# Tuning a minibinder against a Ruminococcus DUF3168 protein

The binder covered a surface made of strands and their neighbouring loops on a DUF3168 domain-containing protein from Ruminococcus. This surface mixed hydrophobic and aromatic side chains with backbone groups, charged residues and an acidic loop. The binder, a helical protein of 94 residues, met it mainly through its first two helices.

Target sequence: MSVLSKNLFTSIVGMFNEIIPAYFEDAAQDNEPIYCVINSPIRTGITDEDAELIAFYVDVYGNDKLFDNGEDIIDVCDNLRNRLNKSIIKALQLSGHLNFEKETPLQEAEFDINHRRQEWTARVFYYNKEGD

Starting binder: SERFLKIVKDEIKDLDTPENAVELAEESLENFVNHKKKDGDPERLEKILEEAKKEFEELKKEYKKKGGDDEEILEEFKEKLMELMKKYLKKLNQ

Modelled complex:
């Protein structure tokens, strides 16, 4: 992963982490009642030489065994979308914003684990050192 | 610089509030300034950046008073924001 890609996803993870615990492509978090994982980033296209379209998943997990009178996973996912859709990505040497695309409920083998997958995109402009 | 302005304009076009548009403009200009400081006069460049941020914020306040969720007013705001971006990019390149 290039330095610019690390800066991008460090910033994106940080944006989600301000709302719920967020991790980049990490293993399950057994001791957290609700968290998300930013997964499977792909470049979906290059819009020009200095910009590209990035897509990624945000997998939101809720564990009913650790639930403490809190939040429905659907409400958490709504909050993520409402707060972060069209939010500006703040990172060195790039600019862009997050776009929410869709959300899908997923089934887990464990009964008490709820899982919803959000699909997000961003068009990012990389400011290269030799730009005018 | 023309490619920078085009990309910023395209990004701002997709935003739906004056707040987000100004935030993108400020972040984009900060990144441009930080890149240019490697070869330039950092005090001059930072002063120009601060002047730009001040004008962006004043423009935002003006358009919020006009009813900032109106689509036509938002488009007028975006056009003026891009005029300010062009102005300050020109100053930064001097």
């Amino acid at each position: 992963m290039s330095v610019l890609s690390k800066n991008l996803f460090t910033s994106i993870v940080g944006m989600f982490n301000e709302i719920i615990p967020a991790y980049f492509e990490d293993a399950a978090q057994d001791n957290e009642p609700i968290y998300c994982v930013i997964n499977s980033p792909i470049r979906t296209g290059i819009t020009d030489e200095d910009a590209e379209l990035i897509a990624f998943y945000v997998d939101v997990y809720g564990n009913d065994k650790l639930f403490d009178n809190g939040e429905d996973i659907i409400d958490v996912c709504d909050n993520l979308r409402n707060r972060l859709n069209k939010s500006i990505i703040k990172a060195l040497q790039l600019s862009g914003h997050l776009n929410f695309e869709k959300e899908t409920p997923l089934q887990e083998a464990e009964f008490d684990i709820n899982h919803r997958r959000q699909e997000w995109t961003a068009r990012v402009f990389y400011y290269n050192k030799e730009g005018d | 610089s023309e490619r920078f302005l085009k990309i910023v304009k395209d990004e701002i076009k997709d935003l739906d509030t004056p707040e987000n548009a100004v935030e993108l403009a400020e972040e984009s200009l900060e990144n441009f300034v930080n890149h240019k400081k490697k070869d330039g006069d950092p005090e001059r460049l930072e002063k120009i950046l601060e002047e730009a941020k001040k004008e962006f914020e004043e423009l935002k306040k003006e358009y919020k008073k006009k009813g900032g969720d109106d689509e036509e007013i938002l488009e007028e705001f975006k056009e003026k924001l891009m005029e300010l971006m062009k102005k300050y990019l020109k100053k930064l390149n001097q």

All structures here were modelled, and every binding outcome is a prediction drawn from them, not a measurement. Each step was made on the current lead, the best design up to that point, beginning with the starting binder.

## N20S, E27D and N31P

This helix 2 variant lost much of its predicted affinity. In the lead, N20 hydrogen-bonded to the backbone of target K86, N31 did so to that of L94, and E27 rested against target K90. The variant could not be placed reliably on the target. Shorter side chains may have fallen out of reach, and proline tends to disrupt helices.

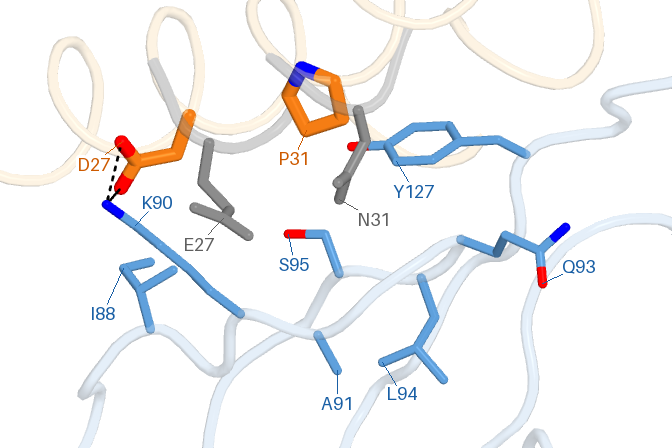
E27D and N31P near target K90, L94 and Y127, with old side chains in gray, new ones in orange and target residues in blue. The close-ups each come from a single predicted structure, whose polar contacts are dashed; the text goes by what most predictions agree on, which may be fewer bonds.

## D16I and N20Q

Consider D16I, in the loop after helix 1, with N20Q. Predicted affinity fell sharply, and no dependable binding mode emerged. D16 had only grazed target K86, while N20 had bonded to its backbone. Glutamine kept the amide but extended it, perhaps spoiling that geometry.

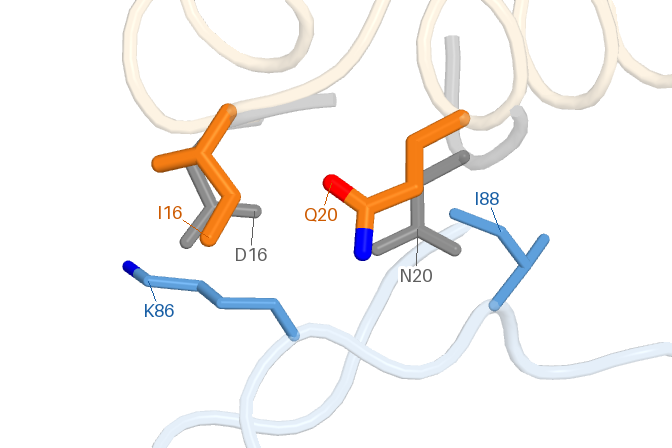
N20Q and D16I beside target K86 and I88.

## E23K, E27D and S28G

The binder bearing these helix 2 replacements was predicted to underperform the lead badly, and its position was uncertain. E23 had lain against target I88 and formed a salt bridge with K90, which E27 also touched; S28 had just brushed target S95. Lysine could have turned attraction into repulsion, while glycine may have loosened the helix.

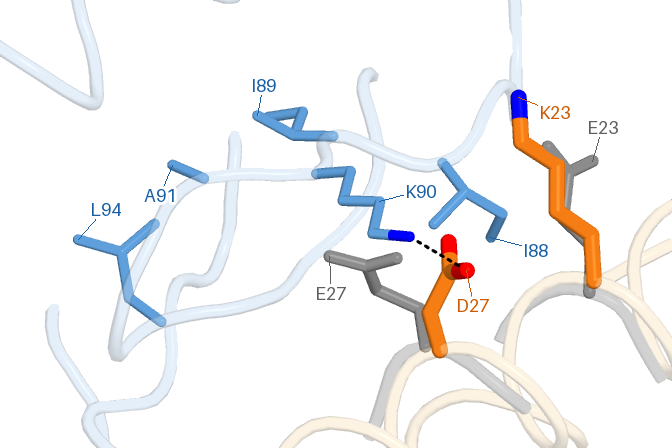
E27D and E23K near target I88 and K90.

## D14S, L15F and F32L

This variant suffered a large loss of predicted affinity and gave no trustworthy complex. D14, in helix 1, had paired with target K86 and hydrogen-bonded to H97; serine lacked its charge. Loop residue L15 had nestled against target I88 and H97, where phenylalanine may have been too bulky. F32, in helix 2, had no lasting contact.

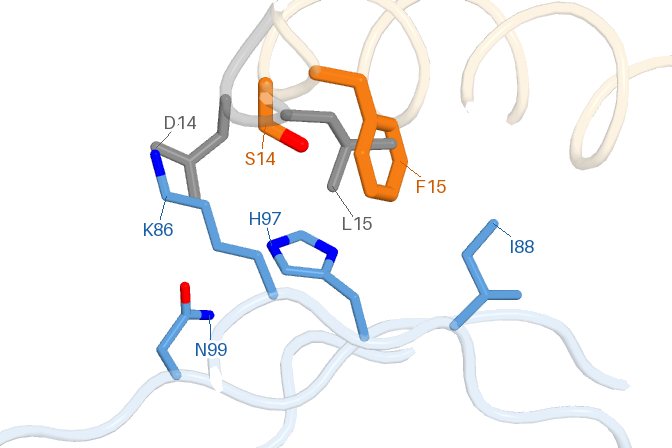
L15F and D14S near target K86, I88 and H97.

## F4Q, E11Y and D14N

With these helix 1 replacements, computed affinity was much lower and the binding mode unresolved. F4 had leaned on target Y127, while E11 and D14 had formed salt bridges with target R123 and K86, respectively. An aromatic contact and both acidic partners went at once, so their costs could not be separated.

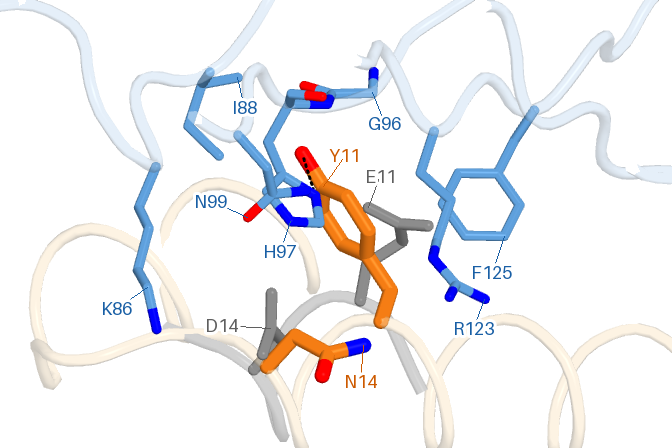
E11Y and D14N near target K86, H97 and R123.

## I7V, E11Q and N93D

The binder bearing these replacements outperformed the lead in prediction and took its place. In helix 1, V7 still met target F125, as isoleucine had. Q11 gave up the salt bridge to target R123 but kept the hydrogen bond to H97 and added bonds to the backbone of S95 and R123. An amide can donate as well as accept hydrogen bonds, which plausibly suited this spot. Binder D10 now paired with R123, while position 93, in helix 4, stayed off the interface.

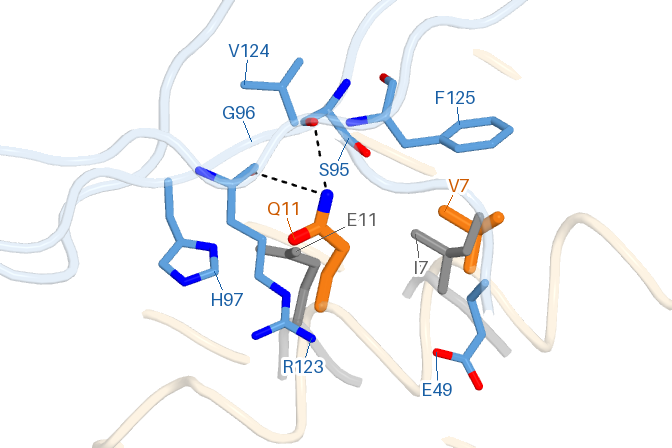
E11Q and I7V near target S95, H97, R123 and F125.

## F32M and D39E

This variant roughly kept its predicted affinity, and the lead stood. Neither helix 2 position held a persistent target contact before or after, which probably explains the tolerance.

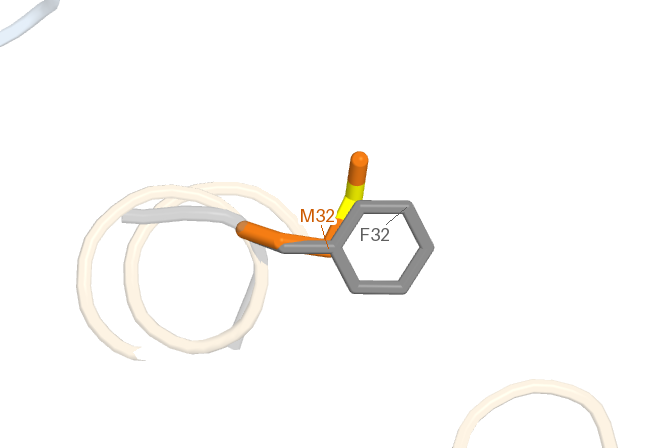
F32M, with no target residue close enough to be drawn.

## F4D, E23K and L24V

Consider F4D in helix 1, with E23K and L24V in helix 2. Predicted affinity dropped steeply, with no reliable placement. Aspartate removed the ring that had met target Y127, lysine again replaced the acidic partner of target K90, and valine shortened the side chain touching target I88. Any of these could have mattered.

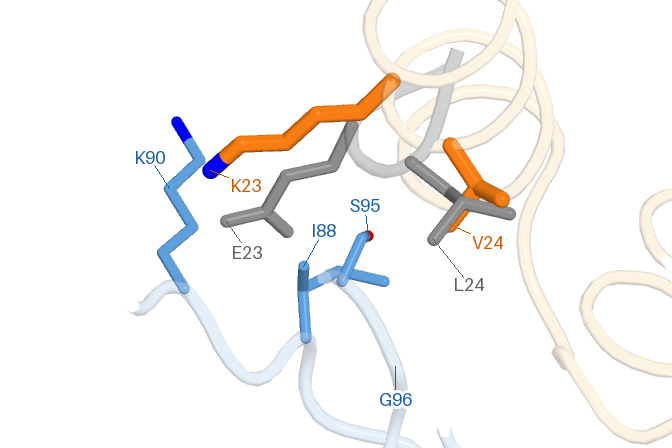
E23K and L24V near target I88 and K90.

## F4M, D10Y and Q11Y

The binder bearing these helix 1 replacements fell far behind the lead in prediction, and its docking was uncertain. D10 had sat near the like charge of target E49, but had also paired with R123. Tyrosine could reproduce neither that salt bridge nor, presumably, the backbone bonds of Q11. Position 4 again lost its ring.

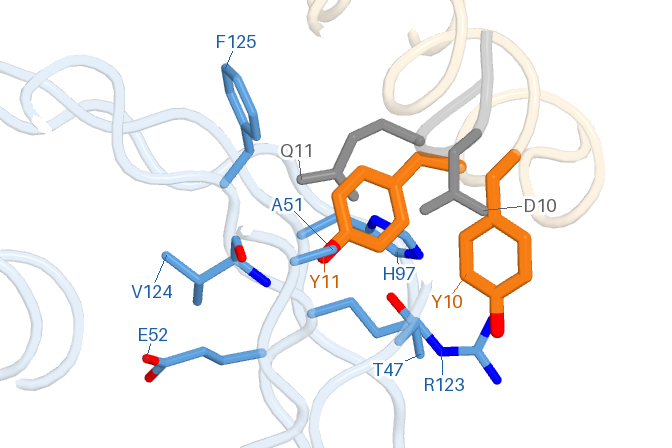
Q11Y and D10Y near target H97, R123 and F125.

## V7N and F32M

This variant gained greatly in predicted affinity and became the lead. N7, in helix 1, lay against target F125 as valine had, and M32, in helix 2, now reached target Y127. Binder F4 also met F125, and D10 no longer crowded target E49. F32M had made little difference alongside D39E, which points toward V7N, though the contacts do not explain why asparagine would help so much.

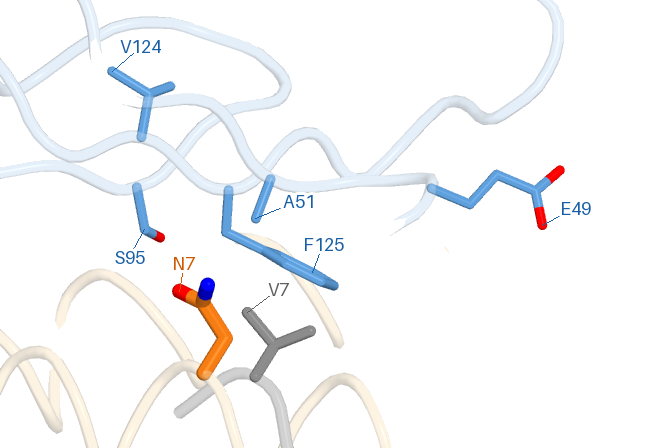
V7N near target E49, S95 and F125.

## R3Y, E27H and H35N

These replacements raised predicted affinity and were carried forward. In helix 1, Y3 traded a salt bridge with target D50 for packing against it. In helix 2, where E27 had met only target K90, H27 also touched A91 and S95 and hydrogen-bonded to the backbone of A91 and L94. A ring with polar nitrogens seemed well suited to both jobs. N35 bonded to target Q93, whereas histidine had only skimmed Y127. Binder M32 lost its contact.

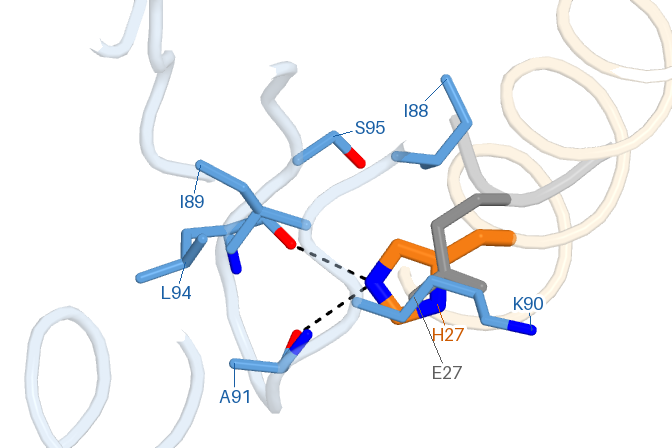
E27H near target K90, A91, L94 and S95.

## D10E and N31V

The binder bearing this pair was predicted to underperform the lead and was dropped. Position 10, in helix 1, hardly reached target R123 with either acid. N31, in helix 2, had hydrogen-bonded to the backbone of target A91, Q93 and L94. Valine rested on Q93 and Y127 but had no polar side-chain group, the likelier source of the loss.

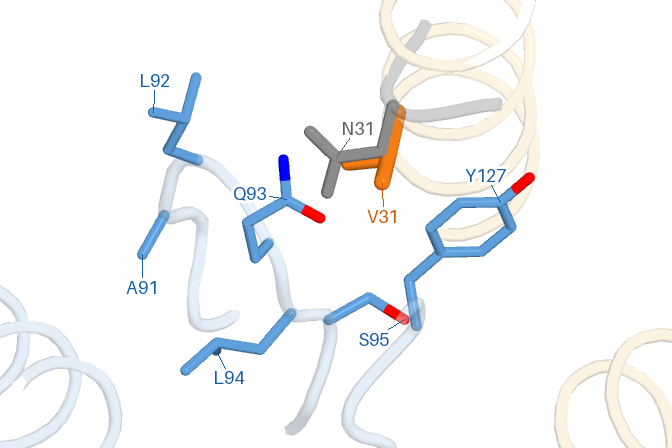
N31V near target A91, Q93, L94 and Y127.

## F4Y, E23D and L24M

This variant held about the same predicted affinity, leaving the lead unchanged. Y4, in helix 1, preserved the packing on target F125 and Y127. In helix 2, D23 kept the salt bridge to target K90, and M24 still covered target I88 while reaching G96. Each replacement retained the chemistry of its position, probably the reason for the tolerance.

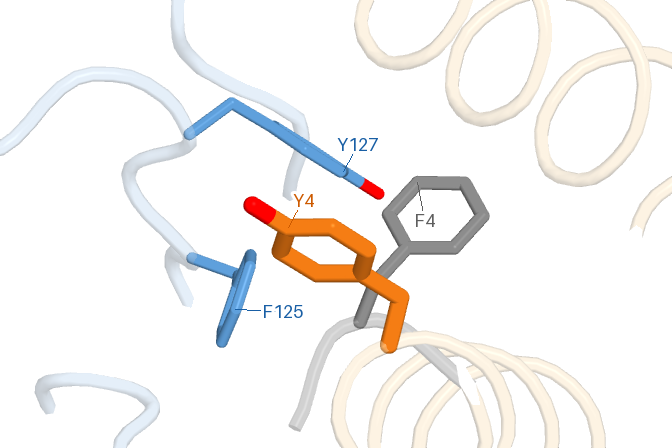
F4Y beside target F125 and Y127.

## V8P, Q11M and L24M

Consider V8P and Q11M in helix 1, with L24M. Predicted affinity was greatly lowered. P8 lost valine's contact with target F125 and may have distorted the helix. M11 touched only F125, forfeiting glutamine's hydrogen bonds to target H97 and R123, and binder D14 lost its salt bridge to K86. M24 widened its contacts and had been tolerated before, so helix 1 was the more likely problem.

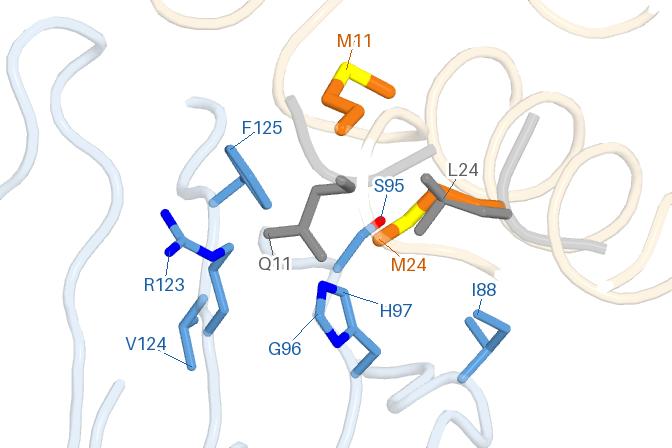
Q11M and L24M near target I88, H97, R123 and F125.

## F4I, L24V and N31R

The binder bearing these replacements was predicted to trail the lead by a wide margin, and it shifted on the target. I4 no longer held target F125 or Y127, though V24 still met I88. R31 touched Y127 but made none of asparagine's backbone bonds. Weakening both helices' contacts together may have let the binder slide.

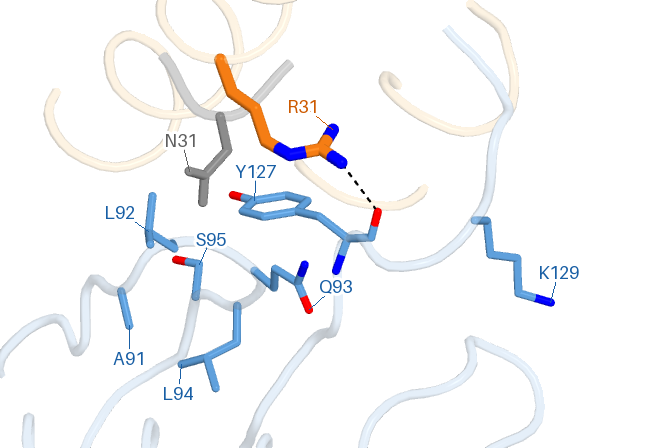
N31R near target A91, Q93, L94 and Y127.

## Y3R and D39E

This variant kept roughly the same predicted affinity and was not adopted. Restored R3, in helix 1, only grazed the target's acidic loop and F125, where tyrosine had rested on D50. Position 39, in helix 2, remained out of contact. This suggests that R3Y had contributed little to the earlier gain.

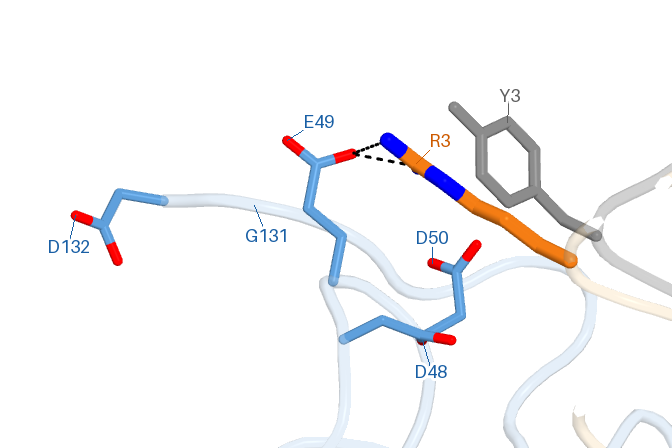
Y3R near target D48, E49 and D50.

## K6F and V8T

With these helix 1 replacements, predicted affinity declined, so the lead stayed. K6 had formed a salt bridge with target D48, and V8 had packed against F125; neither new residue held a contact. Phenylalanine lacked the charge, and threonine probably made a poorer partner for an aromatic ring.

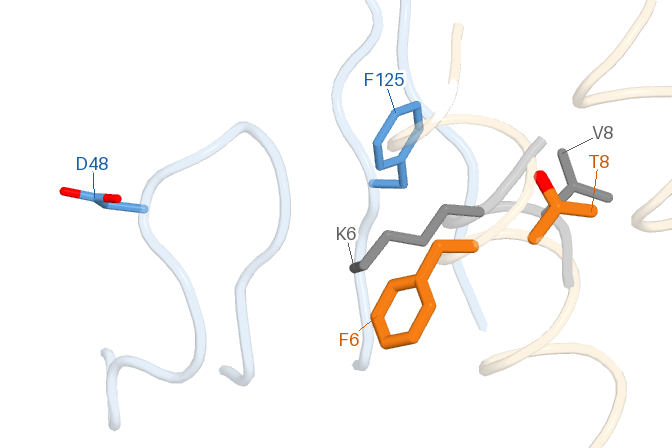
K6F and V8T near target D48 and F125.

## L15F, D16S and E23M

The binder bearing these replacements performed far below the lead in prediction. In the loop, F15 kept leucine's contacts with target K86, I88 and H97, but S16 lost aspartate's contact with K86. In helix 2, M23 still touched I88 but gave up the salt bridge to target K90. Removing acids beside both lysines plausibly hurt, though phenylalanine's bulk could have contributed.

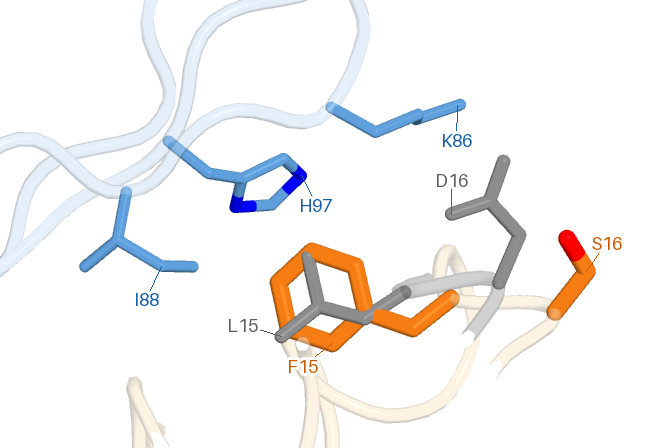
L15F and D16S near target K86, I88 and H97.

## The resulting design

The best design was the lead formed by R3Y, E27H and H35N. It also carried I7N, E11Q, F32M and N93D relative to the start, and was predicted to bind far better, with a confidently modelled interface.

Final binder: SEYFLKNVKDQIKDLDTPENAVELAEHSLENMVNNKKKDGDPERLEKILEEAKKEFEELKKEYKKKGGDDEEILEEFKEKLMELMKKYLKKLDQ

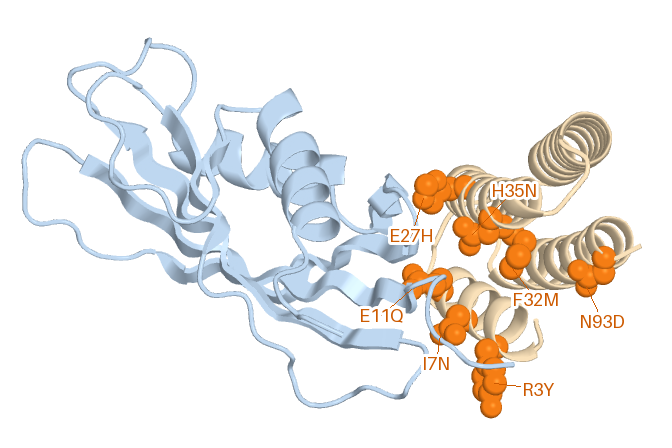
The whole final complex, with the target in pale blue, the binder in pale orange and side chains that differ from the start as orange spheres.

## What this target wants from a binder

The predictions favored polar side chains able to bond to the target's backbone: Q11 at target H97 and R123, N20 at K86, H27 at A91 and L94, and N31 at A91, Q93 and L94. They also favored acids opposite the target's lysines, with D14 facing K86 and glutamate or aspartate at 23 facing K90. Binder K6 complemented target D48, and N35 added a bond to Q93.

Around target F125 and Y127, the preferred designs had an aromatic ring at binder position 4, asparagine at 7 and valine at 8. Target I88 was covered by L15 and by leucine or methionine at 24. Positions 3 and 39 appeared permissive.

The predictions argued against proline in the contacting helices, lysine or methionine at 23, loss of the ring at 4, and replacement of the amides at 11 and 31. Since the replacements came in groups, these preferences remain inferences about the individual positions.